# Designing a minibinder against a bacterial DUF3224 domain-containing protein

Target sequence: MPQAVGTFETEWDERVHDEEEGVSRFSATVSKVFRGDLDGTASLQVLRTVGQVRTSAGYVAMERVNATLHGRSGTFVLQHNGTMSGGKFALSVVMVPDSGTGELKGLAGEMVIVNADGKHSYAFDYTLAD

Starting binder: SKKELLKELKQQYQQAMEFMEIFEGIIEFSKKKIKKNGKNSKKDKRILEIAEENYEVAKELKELYKKQIEELEKEL

This is the structural model for those sequences.
Amino acid sequence: MPQAVGTFETEWDERVHDEEEGVSRFSATVSKVFRGDLDGTASLQVLRTVGQVRTSAGYVAMERVNATLHGRSGTFVLQHNGTMSGGKFALSVVMVPDSGTGELKGLAGEMVIVNADGKHSYAFDYTLAD
Amino acid sequence: SKKELLKELKQQYQQAMEFMEIFEGIIEFSKKKIKKNGKNSKKDKRILEIAEENYEVAKELKELYKKQIEELEKEL
Repeated sequence: MPQAVGTFETEWDERVHDEEEGVSRFSATVSKVFRGDLDGTASLQVLRTVGQVRTSAGYVAMERVNATLHGRSGTFVLQHNGTMSGGKFALSVVMVPDSGTGELKGLAGEMVIVNADGKHSYAFDYTLAD
Repeated sequence: SKKELLKELKQQYQQAMEFMEIFEGIIEFSKKKIKKNGKNSKKDKRILEIAEENYEVAKELKELYKKQIEELEKEL
């Protein structure tokens, strides 16, 4: 399975926030710049809720990436699903099926964030149909 | 088994760091908005408060998982 690696930077912007009975919700947009094997930009729309227990939270996001991936150009969409509760974390970042365009038609994969002393890195494991 | 537990602990350690990265982004964004908006920053201050609390808990859990990994590796 091919793997793309590199770094990224983010900028968070725009949000709407409300709270009812200690349950806090917000939405945000996030811009991302990828460097390395993915080279390009992304935009995300994020929805997040923090429960009445403030260390219990969930988020979802849709991320549209416009990049070259090992020299092939196109776009694709990653969907994020994350939870934090009871001292445990779960996070997935996977491609929306058949969201690849251009030279990335047929792309499928999943991404993890690889942390090295404050450096924001990614590893994207993927397949690309011929 | 101890090897399966080690794998789970390493995954939790990794995911705690991923959440810390998310919370850092929210914190930085909220601080910028508070600086820009002055008196109209109540919502941003609330978001910042929650994100800082989430960050600190994730950091504590990251360190706890790191210690558990180190102790378990001594037994292997």

Every structure described here, and every gain, loss or lack of change in binding, was computed rather than measured.

## Q12M + V57T

The Q12M + V57T variant was expected to be a far weaker binder than the starting design, which remained the template. In the binder's first helix, Q12 had rested against target K88 and hydrogen-bonded to the target F89 backbone, while V57 in the second helix had touched target T55. Methionine cannot make glutamine's side-chain hydrogen bonds, but the variant could not be placed reliably on the target, so the cause stayed uncertain.

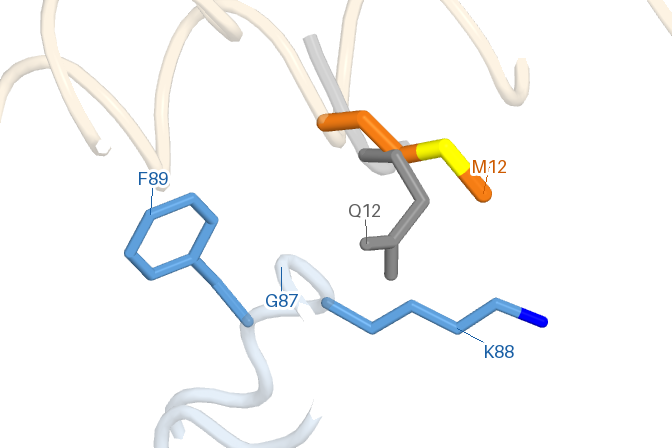
Q12M near target G87, K88 and F89, with the old side chain gray, the new one orange and target residues blue. In every panel, a dashed line is a polar contact in that particular model; the text goes by what most predictions agree on, which may be fewer bonds.

## F19Y

F19Y was expected to give a weaker binder and was dropped. The first-helix phenylalanine had lain against target Y59, G82, T83, M84 and F89. Tyrosine traded M84 for target L91 and hydrogen-bonded to the backbone of target T83 and A90. Those bonds may not have repaid the cost of burying a hydroxyl in a largely nonpolar site.

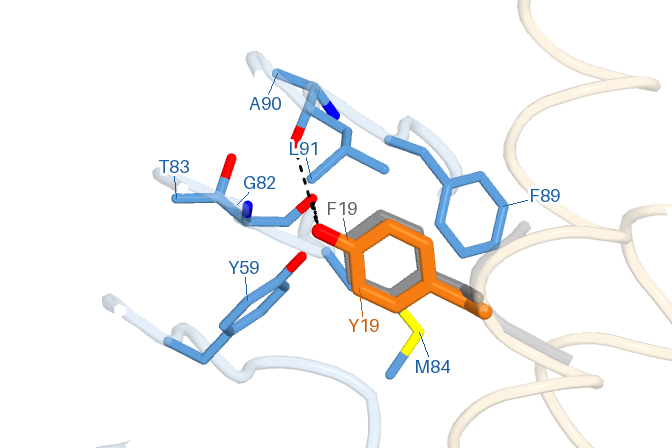
F19Y among target Y59, T83, M84, F89, A90 and L91.

## N54E

With N54E, the design was expected to be a stronger binder, and it became the template. The second-helix asparagine had hydrogen-bonded to target R48 and the target R54 backbone. Glutamate formed a salt bridge with R48 and kept the contact with target M84. Pairing opposite charges may have helped, although one modelled bridge could not establish the cause.

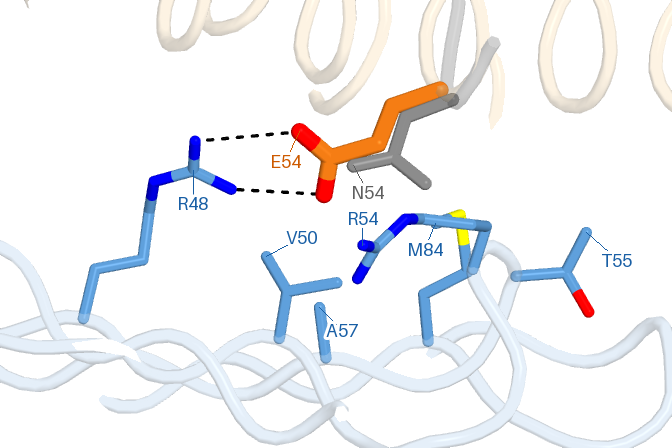
N54E beside target R48, R54 and M84.

## G25K

A far weaker binder was expected from G25K, so glycine stayed. This first-helix position had only grazed target T10 and W12. Lysine pressed against W12, while binder Q14 and E18 lost their hydrogen bonds to the target I113 backbone. A long side chain here probably crowded the interface and shifted the helix.

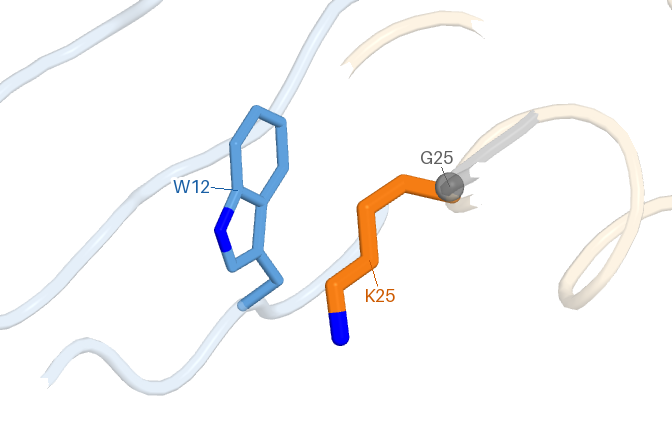
G25K beside target W12, with the old binder laid onto the new pose.

## Q12H + Q14T + Q15Y

The first-helix combination Q12H + Q14T + Q15Y was expected to be a weaker binder and was set aside. H12 and Y15 preserved the hydrogen bonds to the backbone of target F89 and L91 and added packing. The shorter T14 lost glutamine's bond to the target I113 backbone. That loss may have contributed, but the three effects could not be separated.

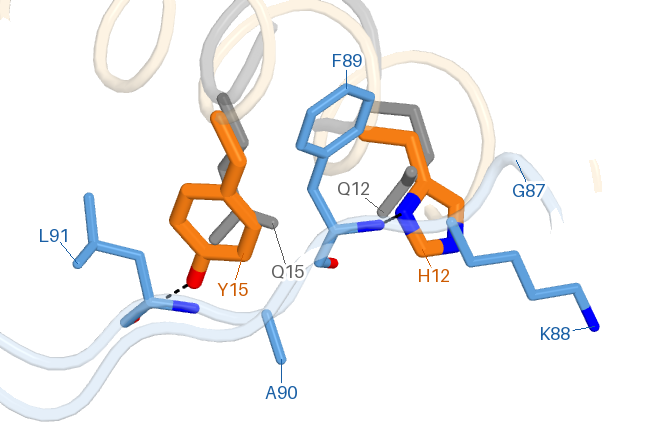
Q15Y and Q12H beside target K88, F89, A90 and L91.

## E21G + I47H + A58I

Predicted binding was about the same with E21G + I47H + A58I, and the template stood. Glycine gave up the contacts of binder E21 with target F8 and H120 almost entirely. On the second helix, H47 added a hydrogen bond to target E14, and I58 reached target M84 as well as F89. Binder F19 and F23 lost M84, so gains and losses may have cancelled.

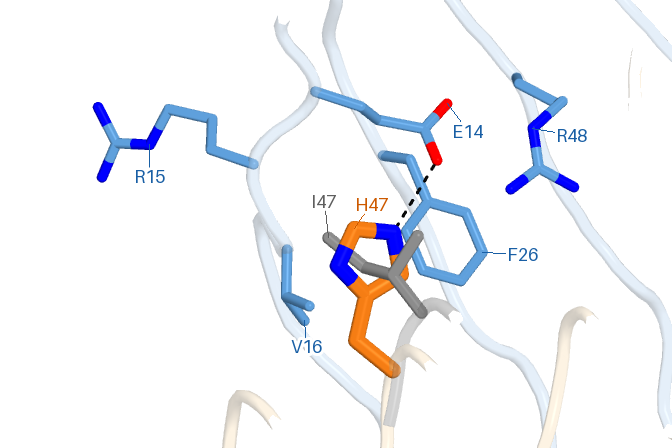
I47H near target E14, R15, V16 and F26.

## V57G

V57G left the expected binding essentially unchanged and was not adopted. Valine had leaned on T55 in a target loop, which glycine hardly reached. Binder E60 meanwhile gained a salt bridge with target R54. The valine contact appeared dispensable.

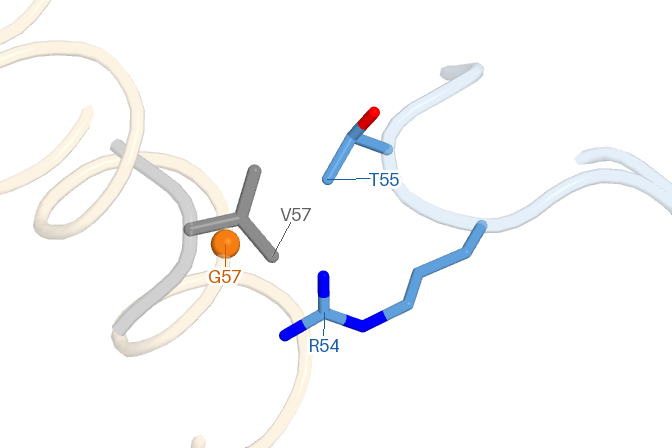
V57G next to target R54 and T55.

## F19I + F23H

Together, F19I + F23H were expected to make a weaker binder, and neither was kept. I19 touched only target F89 and L91, giving up phenylalanine's contacts with target Y59, G82, T83 and M84. One helical turn away, H23 exchanged packing on M84 for a hydrogen bond to target R48. Uncovering this hydrophobic patch was the likely cost.

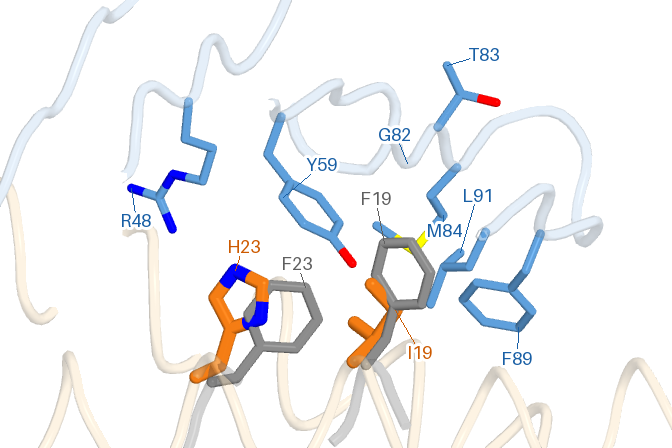
F19I and F23H near target R48, Y59, M84, F89 and L91.

## Q15L + E21G

The Q15L + E21G variant was expected to be a stronger binder and took over as the template. Leucine lost glutamine's hydrogen bond to the target L91 backbone but packed against target F89 and L91, both good partners for a nonpolar side chain. As G21 withdrew from target H120, binder E18 took up a hydrogen bond to it. Better hydrophobic packing was a plausible explanation, though neither replacement was tried alone.

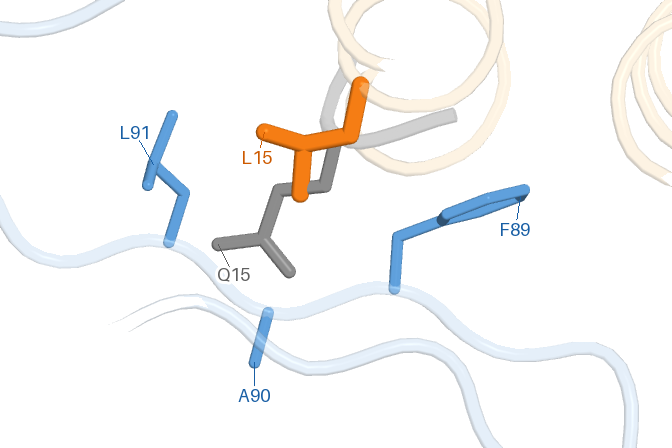
Q15L against target F89, A90 and L91.

## I47Y + E53D + A58I

On the second helix, I47Y + E53D + A58I was expected to produce a weaker binder and was discarded. Y47 left target E14 and V16, touched target H17 and hydrogen-bonded to target R15. D53 preserved the salt bridge with target R54. I58 reached target M84 while binder F23 lost it, hinting at competition for that surface.

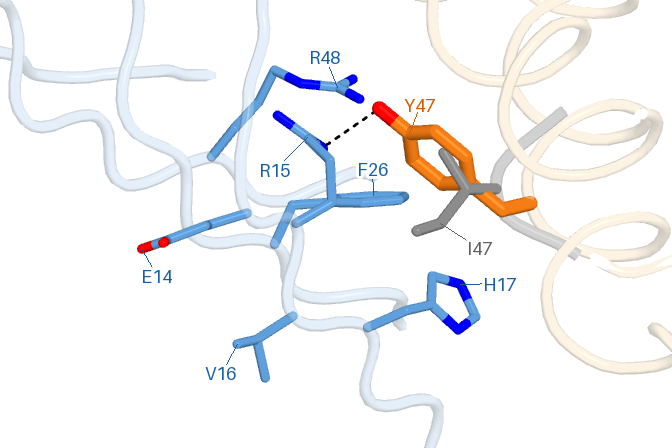
I47Y near target E14, R15, V16, H17 and F26.

## F19S + F29Y + A58R

A weaker binder was also expected from F19S + F29Y + A58R, leaving the template unchanged. Serine lost nearly all the packing of binder F19, and R58 brought a charge against nonpolar target M84 and F89. Either could have been costly. Y29 kept the same partners as phenylalanine, target E11, W12 and D13.

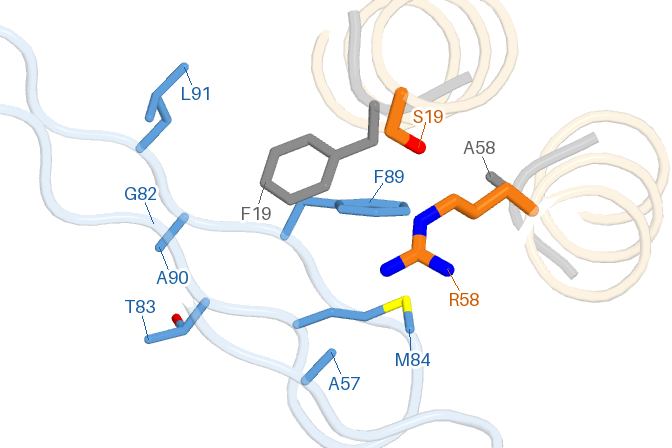
F19S and A58R near target G82, T83, M84 and F89.

## M17K + A58I

M17K + A58I was expected to be a weaker binder and was not carried forward. On the first helix, K17 kept methionine's contact with target N115 and added a hydrogen bond to its backbone. I58 again reached target M84, and both binder F19 and F23 lost it. The larger residue may have displaced useful aromatic packing, although it had been tolerated in one earlier combination.

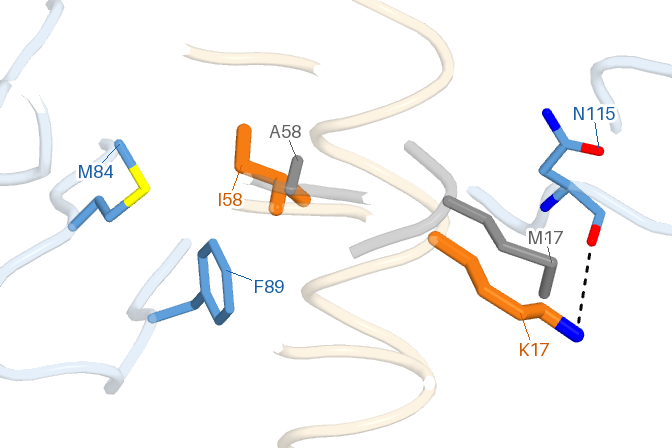
M17K and A58I with target M84, F89 and N115.

## I47Y

Alone, I47Y made no appreciable difference to predicted binding, and the template kept isoleucine. Tyrosine held on to target V16 and F26 while releasing target E14 and R15. This suggested that the earlier setback with I47Y + E53D + A58I had involved the other replacements.

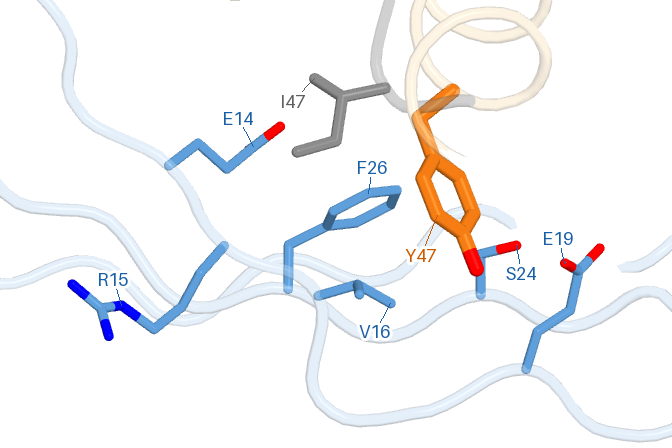
I47Y beside target E14, R15, V16 and F26.

## I47Y + V57G

Combining I47Y + V57G gave a binder expected to match the template, which stayed in place. Y47 again covered target V16 and F26 and now hydrogen-bonded to target E19, while G57 scarcely met target T55. The extra hydrogen bond brought no evident net benefit.

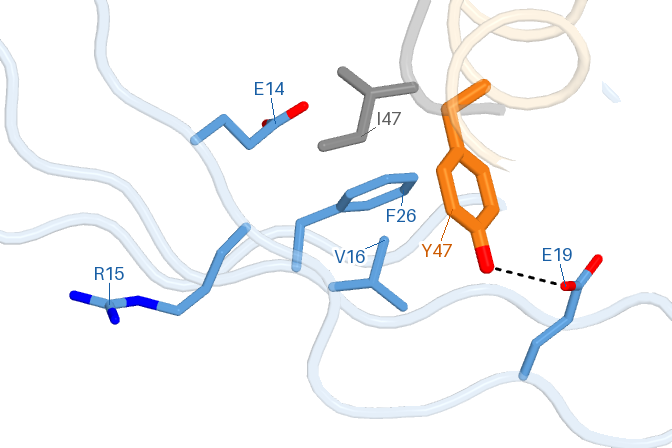
I47Y with target V16, E19 and F26.

## M17K + S30W + E53D

M17K + S30W + E53D was expected to yield a stronger binder and became the new template. On the first helix, S30 had made no lasting contact, whereas tryptophan packed against target E14 and V16 and hydrogen-bonded to E14. K17 largely withdrew from target N115, and D53 lost the salt bridge with target R54. The indole ring, offering a broad surface and a hydrogen-bond donor, was the likeliest source of the gain, but it was never tested alone.

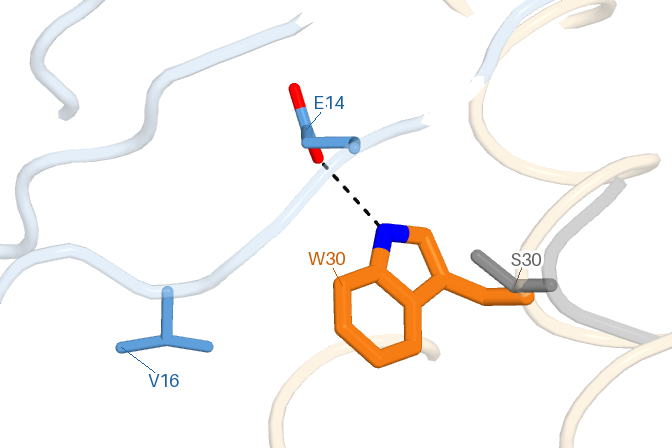
S30W against target E14 and V16.

## F23M + I26T

With F23M + I26T, the design was expected to be a weaker binder, so both were rejected. M23 lost phenylalanine's contact with target M84. T26 stayed on target W12 and hydrogen-bonded to target E14, but no longer packed against target R48. The new polar contact probably did not offset the reduced nonpolar packing along the first helix.

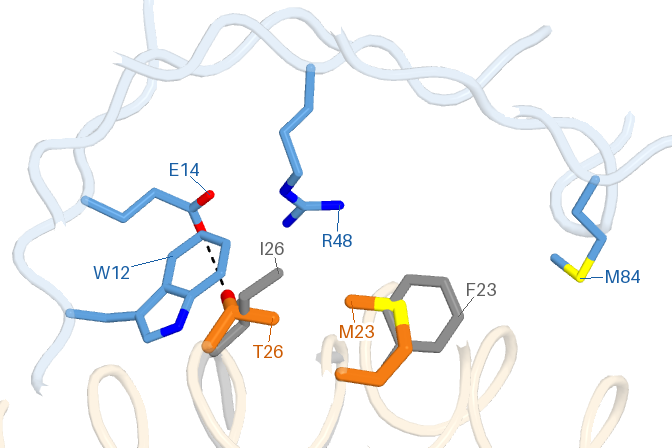
I26T and F23M near target W12, E14, R48 and M84.

## I47V

I47V was predicted to be neutral and was passed over. The shorter valine lost target V16 but kept target F26, the one partner shared by every residue tried at this position.

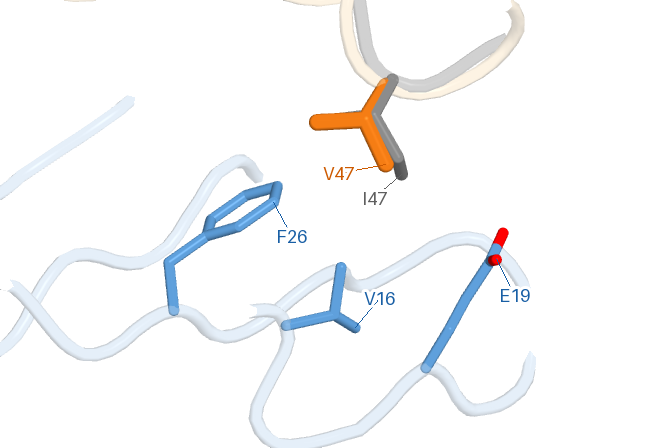
I47V near target V16, E19 and F26.

## I22Q + F23I + E54R

Little change in binding was expected from I22Q + F23I + E54R, and the template was retained. Q22 traded packing on target W12 for a hydrogen bond to target Y59, and I23 lost target M84. Binder E54 had by now no salt bridge with target R48, only packing on target V50. Its arginine replacement hydrogen-bonded to the backbone of target G51, V53, R54 and S56, perhaps compensating for the losses. A negative charge here was therefore not essential.

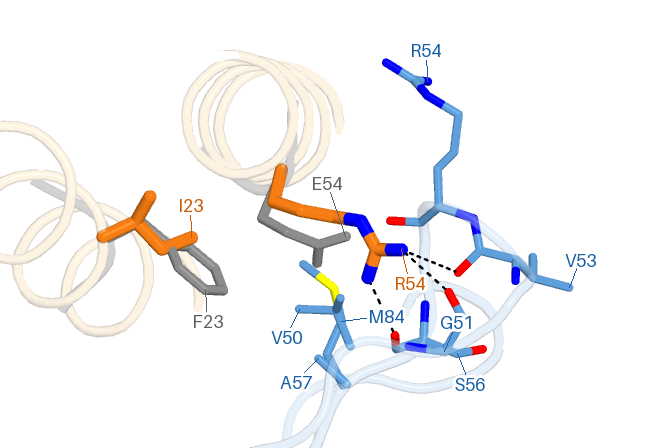
E54R and F23I near target V50, G51, V53, R54, S56 and M84.

## E8D + E18V + F29S

The first-helix set E8D + E18V + F29S was expected to bind about as well as the template and was not adopted. Neither acid at binder position 8 held a lasting contact. V18 kept target I113 and V114 but lost the hydrogen bond to target H120. S29 left target D13 and E14 and bonded to the target W12 backbone. New polar contacts from binder K17 and K33 may have balanced these losses.

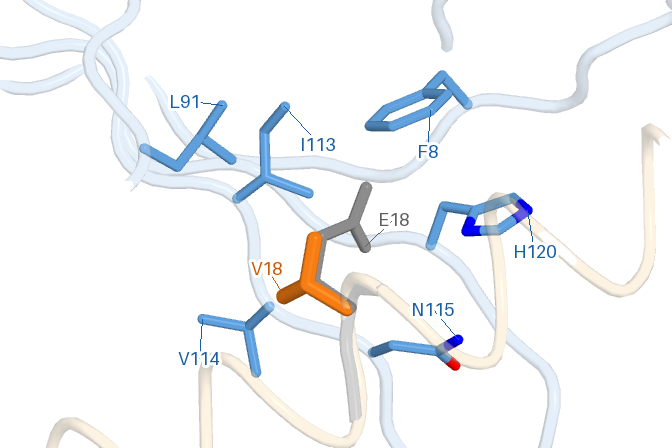
E18V near target I113, V114 and H120.

## The final design and what the target wants

The best design carried Q15L + M17K + E21G + S30W + E53D + N54E and was expected to be a far stronger binder than the starting design.

Final binder: SKKELLKELKQQYQLAKEFMGIFEGIIEFWKKKIKKNGKNSKKDKRILEIAEDEYEVAKELKELYKKQIEELEKEL

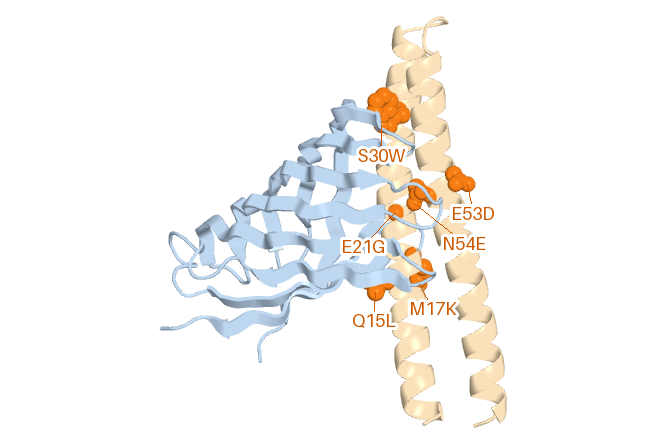
The final complex, with the target pale blue, the binder pale orange and side chains that differ from the start as orange spheres.

The predictions favored a hydrophobic first-helix face laid across the target's strands. Binder position 19 wanted phenylalanine against target M84 and F89, since every variant that changed it fared worse. Within combinations, leucine suited binder position 15 beside target F89 and L91, and tryptophan suited position 30 over target E14 and V16. Binder F23 and I26 seemed worth keeping for nonpolar packing, and Q12 for its hydrogen bond to the target F89 backbone, though none was changed alone.

On the second helix, the predictions preferred glutamate to asparagine at position 54, with arginine tolerated in one combination. Positions 47 and 57 were permissive. The changes to avoid were a long side chain in place of binder G25, polar groups at position 19 and, less certainly, extra bulk at position 58. Added hydrogen bonds often brought no predicted gain, especially when they came at the expense of hydrophobic packing.